Student: The target is a bacterial HIT domain-containing protein: MTDCVFCRIIATELPADVVAEDDEFLAFRDVQPRAKTHVLIVPKLHVDNLDGWLASGGSSDRMLTFVTTIAAQEGVSGRYRLITNVGEDAGQTVPHLHWHVLAGPRLPGF

The starting antibody Fv, numbered sequentially along each chain, is: VH: EVQLVESGGGLVQPGGSLRLSCAASGFSISKYFMSWVRQAPGKGLEWVATITNRKDKKYYLDSVKGRFTISRDSSKNTLYLQMNSLRAEDTAVYYCAPDSWGEDDYWGQGTLVTVSS VL: DIQMTQSPSSLSASVGDRVTITCKASQNIKNYFAWYQQKPGKAPKTLIYLANKLQTGVPSRFSGSGSGTDFTLTISSLQPEDFATYFCLQRFSVPQTFGQGTKVEIK

Modelled complex:
């Protein structure tokens, strides 16, 4: 297992508040939430970001279906923000593809 | 209110066995990694074992591996440490605690295990 | 295994003093790091988690800083109830490891 904290969470080497998983993806709560609902969604396959995911040949339909399933489980269907940061300049701090699902009253502006 | 109460400690001869319990209230032990940490008299803190909240993986300090078994019973909200083949160096106060990402990081008051002939 | 080295091992200070305690990890542990306070005959109490997050109910005079390998606990104005032993802990890798402790004594 690498130095990647998300890979360690996937392998249950580090704790996380896991809300759901399937054979390809894991959803867990951010420890520093920026909204009332703040869930991270990651592929279990280590790819650095969205560009890496597409290069790996992974199914984006499966990934986005998982995202909408999590939004429904959190009771926020139709009222969430979905963000992925690509690269350090865009604010990506963990080099493992992850989506932020953010919901709640008055999310921050752009 | 969060409370953790350890029990099952006592005096035991080398080679003996004890089972420690940690009864939790105010939170579900199924939500967190749960750990045992020990402190020998006059010494520092030493991590002993962790059970994960997903896939029931178990991690052990090398010196206790094969002798100690961590487990939990979610219906009783209780963590256990089965200690077999006890040695003098296992003498310590044993604490249980969630191995959490922060907010629910509470410790019990500990239970003393003394291994002496 | 990751070794956690605390400095100093003990110190004497007066009420009102600013106190700093450092902890160095032998490997990069990101921010999977915590500070604990322990008084004689008592269980440890969490002060700081994730390197710099203050645990609920801990006074704001306590703060944590650092990431990677070098971590600092600061008590901005020492109070009578702060005389205790302080431990650091890394939770990045198994086995989890504590520092050896820093005893803070009244001068």

Tutor: The structures and binding effects here may be plausible, but all are computed rather than measured.

Student: Should VH W101N be considered a gain-of-binding mutation?

Tutor: Yes, it is predicted to gain binding. In CDR-H3, the tryptophan lies against target P15, A16, D17 and V31, whereas asparagine only grazes P15. Elsewhere, VL K30 picks up target V5. The contacts hardly explain the gain, though the bulky ring may be an awkward fit against this target loop. This candidate becomes the incumbent.

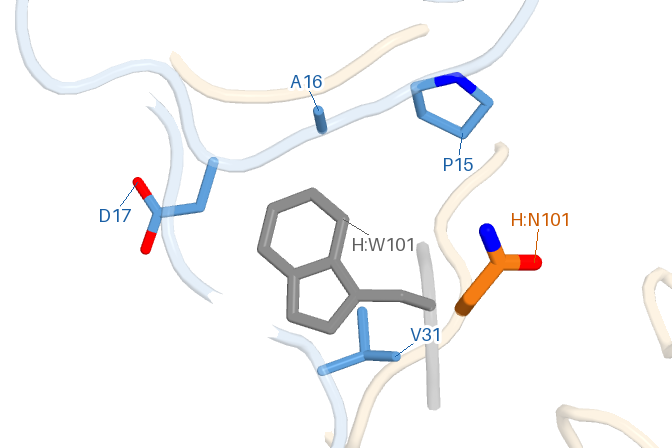
VH W101N beside target P15, A16, D17 and V31, with the old side chain gray, the new one orange and the target blue. These views use one predicted model apiece and draw its polar contacts as dashes; a bond that most other predictions lack is treated as absent in the text.

Student: Does VH D99E favour binding or disfavour it?

Tutor: The prediction disfavours it. This CDR-H3 residue only brushes target P15, before and after. The charge is the same and the side chain just one carbon longer, so the contacts leave the loss unexplained. We keep aspartate.

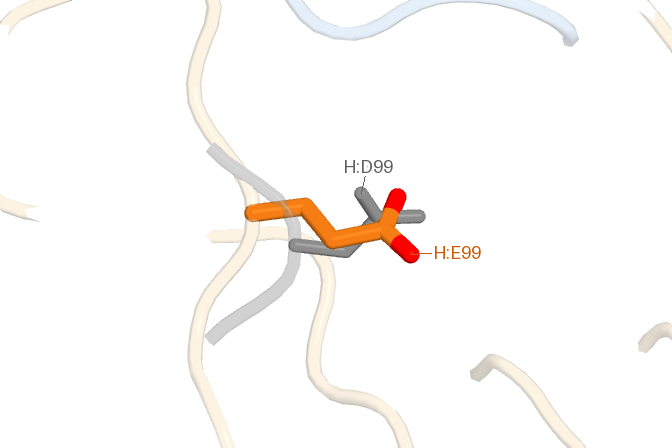
VH D99E, with no target residue near enough to be drawn.

Student: Following VL F92W, how does the binder compare with the incumbent?

Tutor: It is predicted to bind better. In CDR-L3, phenylalanine packs against target R8 and L14 and makes a backbone hydrogen bond with R8. Tryptophan keeps all this and also reaches target D3 and V5. Its broader ring probably covers more of the patch where the target's helix meets the neighbouring loops. W92 joins N101 in the incumbent.

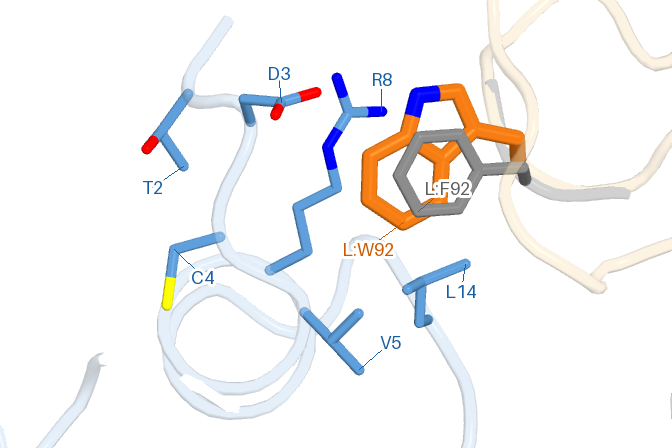
VL F92W among target D3, V5, R8 and L14.

Student: Does VH S100K compromise binding relative to the incumbent?

Tutor: No, the two are predicted to roughly match. The CDR-H3 serine has no stable contact with the target, and lysine merely skims target P15. The new charge finds no partner there, which may be why it matters so little. The incumbent stays.

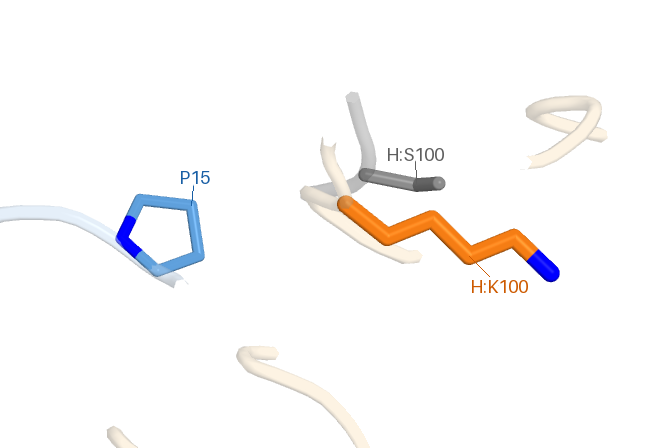
VH S100K near target P15.

Student: After VH R54Y + VL Y32G + VL W92Y, does the binder attach better than before?

Tutor: No, it is expected to attach far less well. No reliable binding arrangement emerges, so I can only describe what is put at risk. VH R54, in CDR-H2, hydrogen-bonds to the backbone of target I9 and I10 and forms a salt bridge with E21, which neutral tyrosine cannot do. Glycine removes the CDR-L1 ring that rests on target V5 and L14, and VL 92 gets a smaller ring. No single mutation can be blamed, and none is kept.

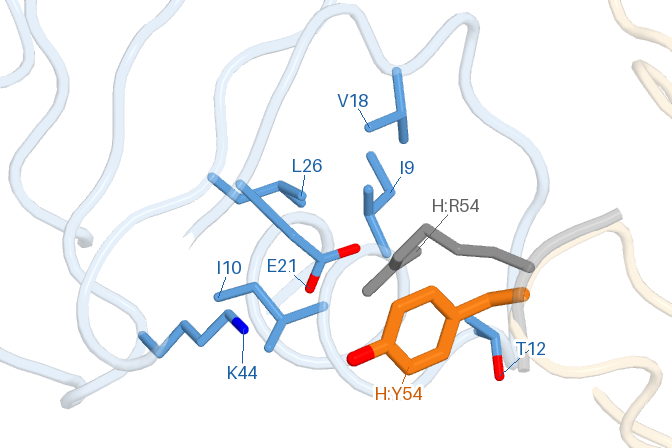
VH R54Y, laid onto the earlier design's pose, near target I9, I10, T12, V18 and E21.

Student: Should VH R54M count as a gain-of-binding mutation?

Tutor: No, it loses binding in the prediction. Methionine preserves arginine's packing against target T12 and V18, but gives up the E21 salt bridge and the hydrogen bonds to the I9 and I10 backbone. Carbonyls at the end of a helix welcome a positively charged donor, so a long, greasy side chain seems to do only part of the job. Arginine stays.

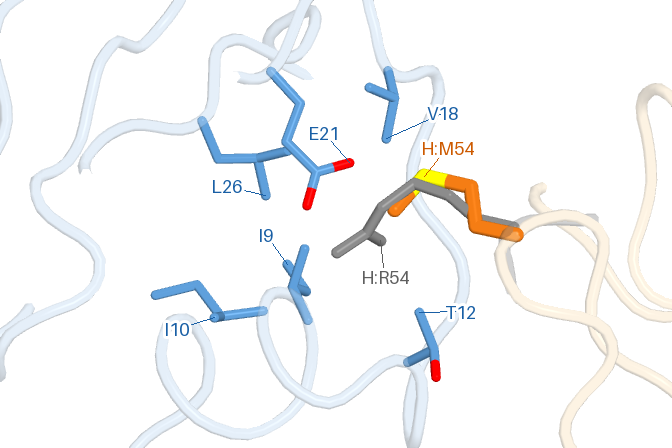
VH R54M among target I9, I10, T12, V18 and E21.

Student: Is binding favoured or disfavoured by VH T52H?

Tutor: Strongly disfavoured, according to the model. Both residues pack against target T12 from CDR-H2, but with histidine present, nearby VH R54 loses its hydrogen bond to the target I10 backbone and its own contact with T12. The larger ring probably crowds the site and nudges that arginine away. We keep threonine.

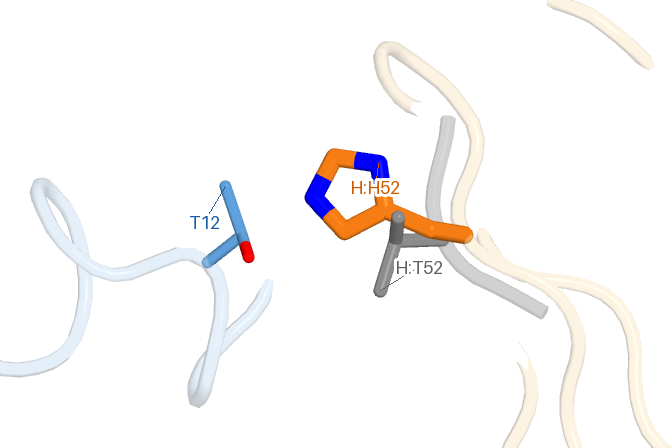
VH T52H beside target T12.

Student: With VL S93D, how does binding compare with the incumbent's?

Tutor: Predicted binding is comparable. The CDR-L3 serine's hydrogen bond to target R8 becomes a salt bridge. That sounds stronger, but a charged group also pays more to shed its water, and the two effects may cancel. The incumbent is unchanged.

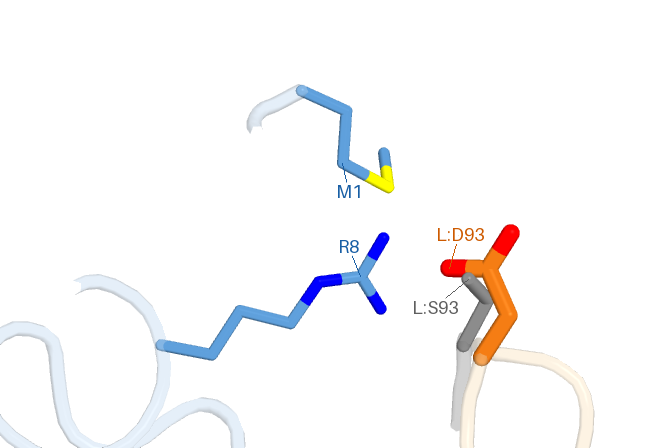
VL S93D near target M1 and R8.

Student: Does VH Y59E + VL Y32W + VL R91F compromise binding?

Tutor: No, it about matches the incumbent in the prediction. In CDR-H2, glutamate loses the tyrosine's hydrogen bond to the target T12 backbone, and the salt bridge from VH K55 to target E21 also goes. Meanwhile, VL W32 keeps target V5 and L14 and adds P15. VL F91 packs on P15, where arginine only grazed L14, and VH D99 settles against P15 too. Extra packing may offset the lost polar contacts, but the effects cannot be separated. Nothing is carried forward.

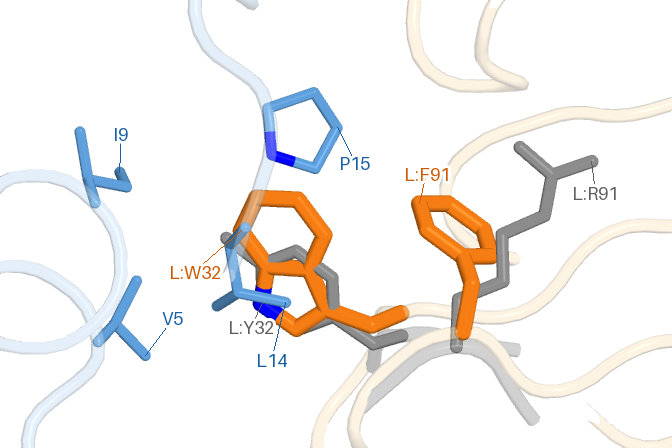
VL Y32W + VL R91F beside target V5, I9, L14 and P15.

Student: Does the binder attach better after VH I29V?

Tutor: No, it is expected to attach about as before. Neither residue at this CDR-H1 position makes a lasting contact with the target, and trimming one methyl group presumably leaves the loop much as it is. Isoleucine remains.

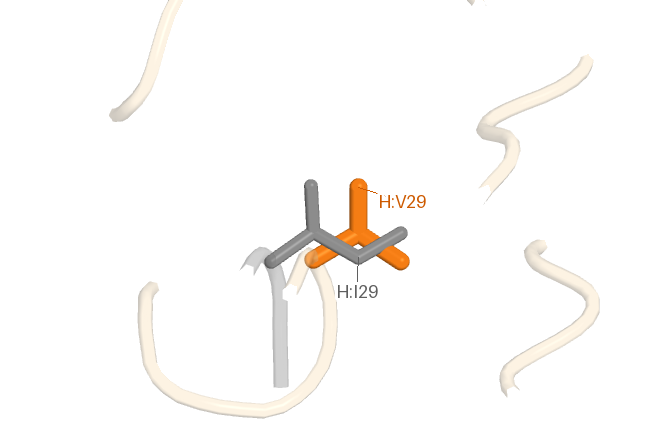
VH I29V, with no target residue within drawing range.

Student: Would VH F33V + VH T52I + VL L50I be a gain-of-binding candidate?

Tutor: No, it shows a large predicted loss, and the binder shifts on the target. In CDR-H1, F33 covers target T12, L14 and P15, while valine sits on P15 and A16 and makes a backbone hydrogen bond with D17. VH 52 moves from target T12 to P15, and VL 50, in CDR-L2, stays on V31.

New contacts appear, including a hydrogen bond from VH N53 to the target V18 backbone. However, VH K55 loses target E21, VH K57 loses its hydrogen bond to the A11 backbone, and VL W92 leaves D3. VH R54 also sits near the like charge of target K44. Together the mutations seem to unseat the fit around T12, and all are dropped.

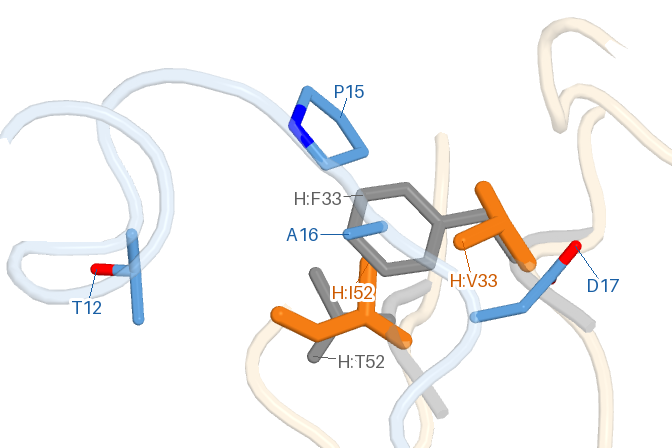
VH F33V + VH T52I near target T12, P15, A16 and D17, with the old binder laid onto the new pose.

Student: Does VH F33I alone favour binding or disfavour it?

Tutor: It heavily disfavours predicted binding. Isoleucine holds on to target P15 but loses T12 and L14, and a new contact between VH R54 and target L26 does not make up for that. Being hydrophobic is apparently not enough here: spanning this loop seems to take the broad, flat ring. F33 stays.

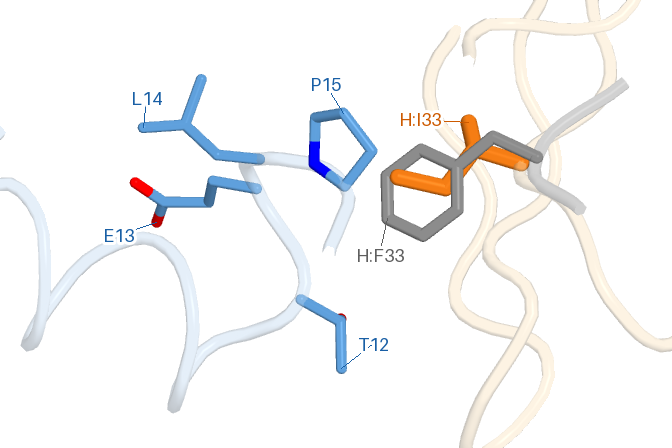
VH F33I against target T12, E13, L14 and P15.

Student: Following VH N53S + VL Y32E + VL L50P, where does the binder stand against the incumbent?

Tutor: It is modelled as binding worse. VH 53, in CDR-H2, loses its faint contact with target A16. Glutamate at VL 32 keeps target L14 but loses V5, and proline at VL 50 lets go of V31. The VH K55 salt bridge and VL K53's contact with target Q32 also vanish, although VH F33 gains target E13 and VH N101 gains A16. Putting a charge against hydrophobic residues is a plausible cost, but it is not tested alone. The incumbent holds.

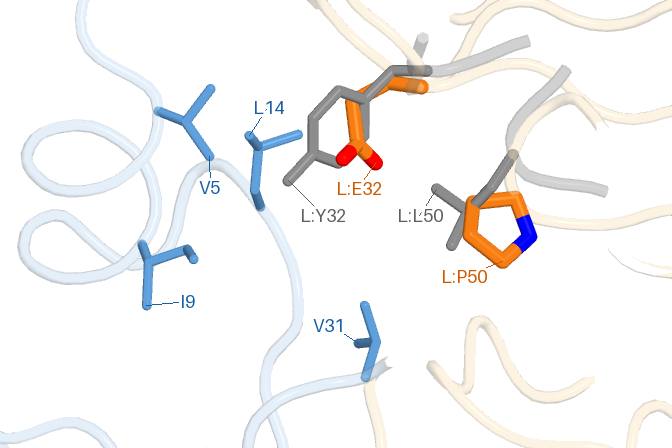
VL Y32E + VL L50P near target V5, I9, L14 and V31.

Student: Is binding compromised by VL K53S + VL V94P + VL P95R?

Tutor: No, this is a predicted improvement. In CDR-L2, serine retains only a trace of lysine's contact with target Q32. In CDR-L3, P94 packs against target E13, where valine had no steady contact, while position 95 stays off the target before and after.

The neighbours change too. VL R91 now hydrogen-bonds to the target E13 backbone and packs against P15, VH N101 rests on P15, and VL S93 loses its hydrogen bond to target R8. Moving the proline may reshape CDR-L3 and seat R91 better, though no one mutation can take the credit. All three enter the incumbent.

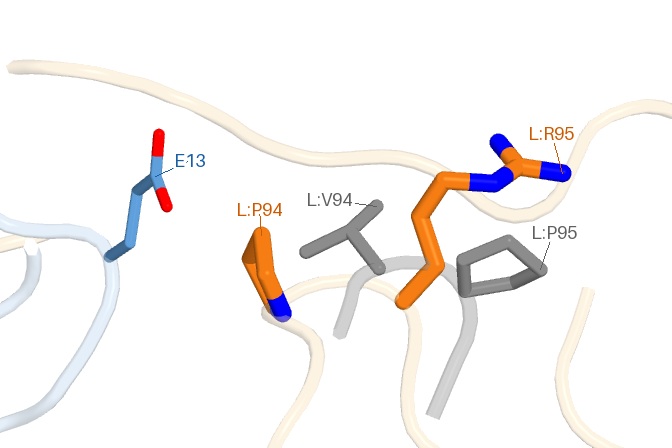
VL V94P + VL P95R near target E13.

Student: After VL W92R, does the binder attach better?

Tutor: No, its predicted attachment is far poorer, and the model finds no dependable placement for it. Tryptophan covers target D3, V5, R8 and L14. Arginine might in principle pair with D3, but it takes away the broad ring and would put a positive charge near R8, either of which could explain the loss. W92 is retained.

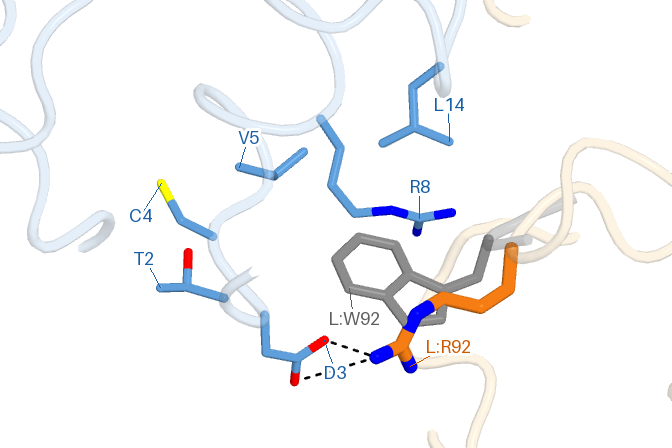
VL W92R with target D3, V5, R8 and L14.

Student: Should VL R91G be considered a gain-of-binding mutation?

Tutor: No, it is predicted to lose binding. In the incumbent, this CDR-L3 arginine hydrogen-bonds to the target E13 backbone and lies along L14 and P15. Glycine has only a glancing contact with L14. It probably leaves a gap and may loosen the loop as well, so arginine stays.

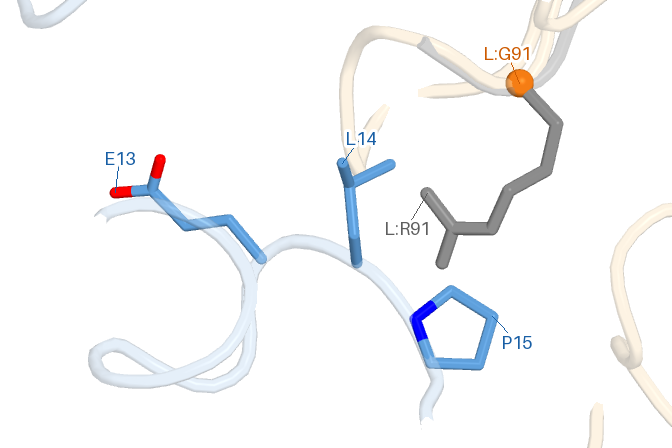
VL R91G beside target E13, L14 and P15.

Student: Does VH N53L favour or disfavour binding?

Tutor: The model disfavours it. Asparagine brushes target A16, and leucine brushes T12 instead. Such light contacts do not account for the loss, although asparagine might help shape the CDR-H2 turn that presents VH R54. The mutation is left out.

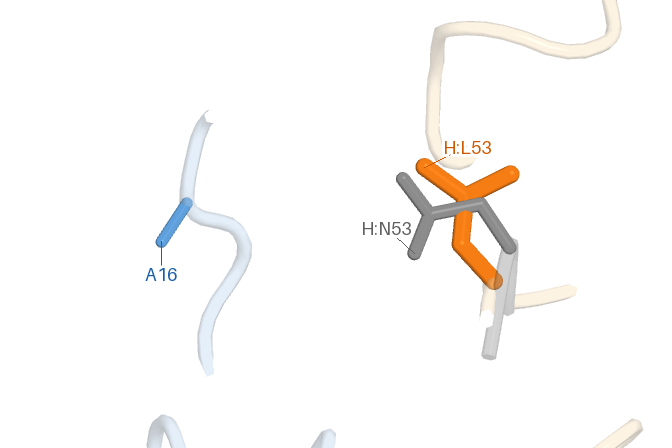
VH N53L near target A16.

Student: With VH N101Q, how does the binder compare with the incumbent?

Tutor: It is expected to bind worse. Glutamine still packs against target P15, but VL R91 loses both its hydrogen bond to the target E13 backbone and its contact with P15. The longer side chain may intrude where the two CDR3 loops meet the target. Since tryptophan also fares worse than asparagine, this spot seems to prefer a compact residue. N101 stays.

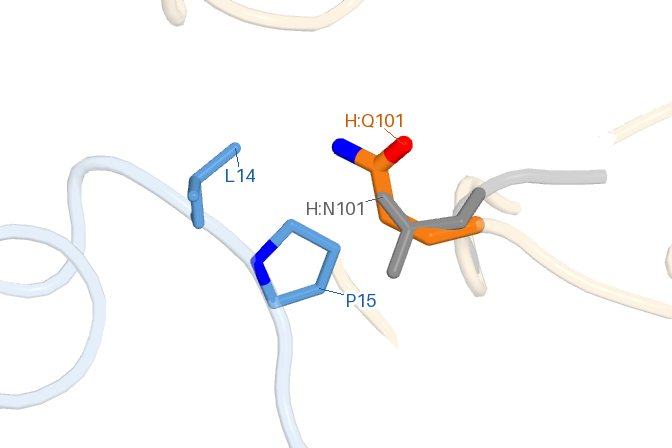
VH N101Q beside target L14 and P15.

Student: Which design comes out best overall?

Tutor: The one carrying VH W101N + VL K53S + VL F92W + VL V94P + VL P95R. It has a confidently modelled interface and is predicted to bind far better than the starting design.

Its sequence is: VH: EVQLVESGGGLVQPGGSLRLSCAASGFSISKYFMSWVRQAPGKGLEWVATITNRKDKKYYLDSVKGRFTISRDSSKNTLYLQMNSLRAEDTAVYYCAPDSNGEDDYWGQGTLVTVSS VL: DIQMTQSPSSLSASVGDRVTITCKASQNIKNYFAWYQQKPGKAPKTLIYLANSLQTGVPSRFSGSGSGTDFTLTISSLQPEDFATYFCLQRWSPRQTFGQGTKVEIK

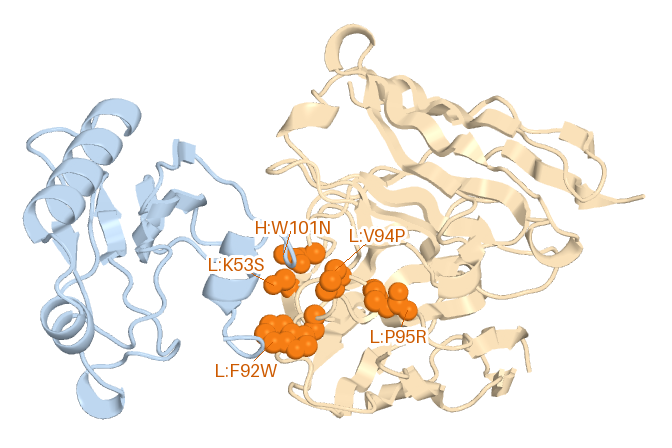
The whole final complex, with the target pale blue, the binder pale orange and the side chains that differ from the start as orange spheres.

Student: So what does this target want from a binder?

Tutor: The predictions favour broad aromatic rings over its short helix and the loop that follows: VL W92 across target D3, V5, R8 and L14, and VH F33 across T12, L14 and P15. They also favour arginines that both pack and hydrogen-bond to the target backbone, with VH R54 at I9 and I10, plus its E21 salt bridge, and VL R91 at E13. Compact residues suit VH 52 and VH 101, apparently leaving those arginines room.

The best design also has VL P94 against target E13, VL Y32 on V5 and L14, VL L50 on V31, VL K30 paired with D3, and VH K57 and Y59 bonded to the A11 and T12 backbone, though none of these is tested alone.

The predictions argue against replacing the rings at VH 33 and VL 92 with non-aromatic side chains, stripping away the two arginines' polar contacts, or adding bulk beside them. They show no reward for new charges at VH 100 or VL 93, and even lightly engaged positions such as VH 53 and VH 99 can be costly to change.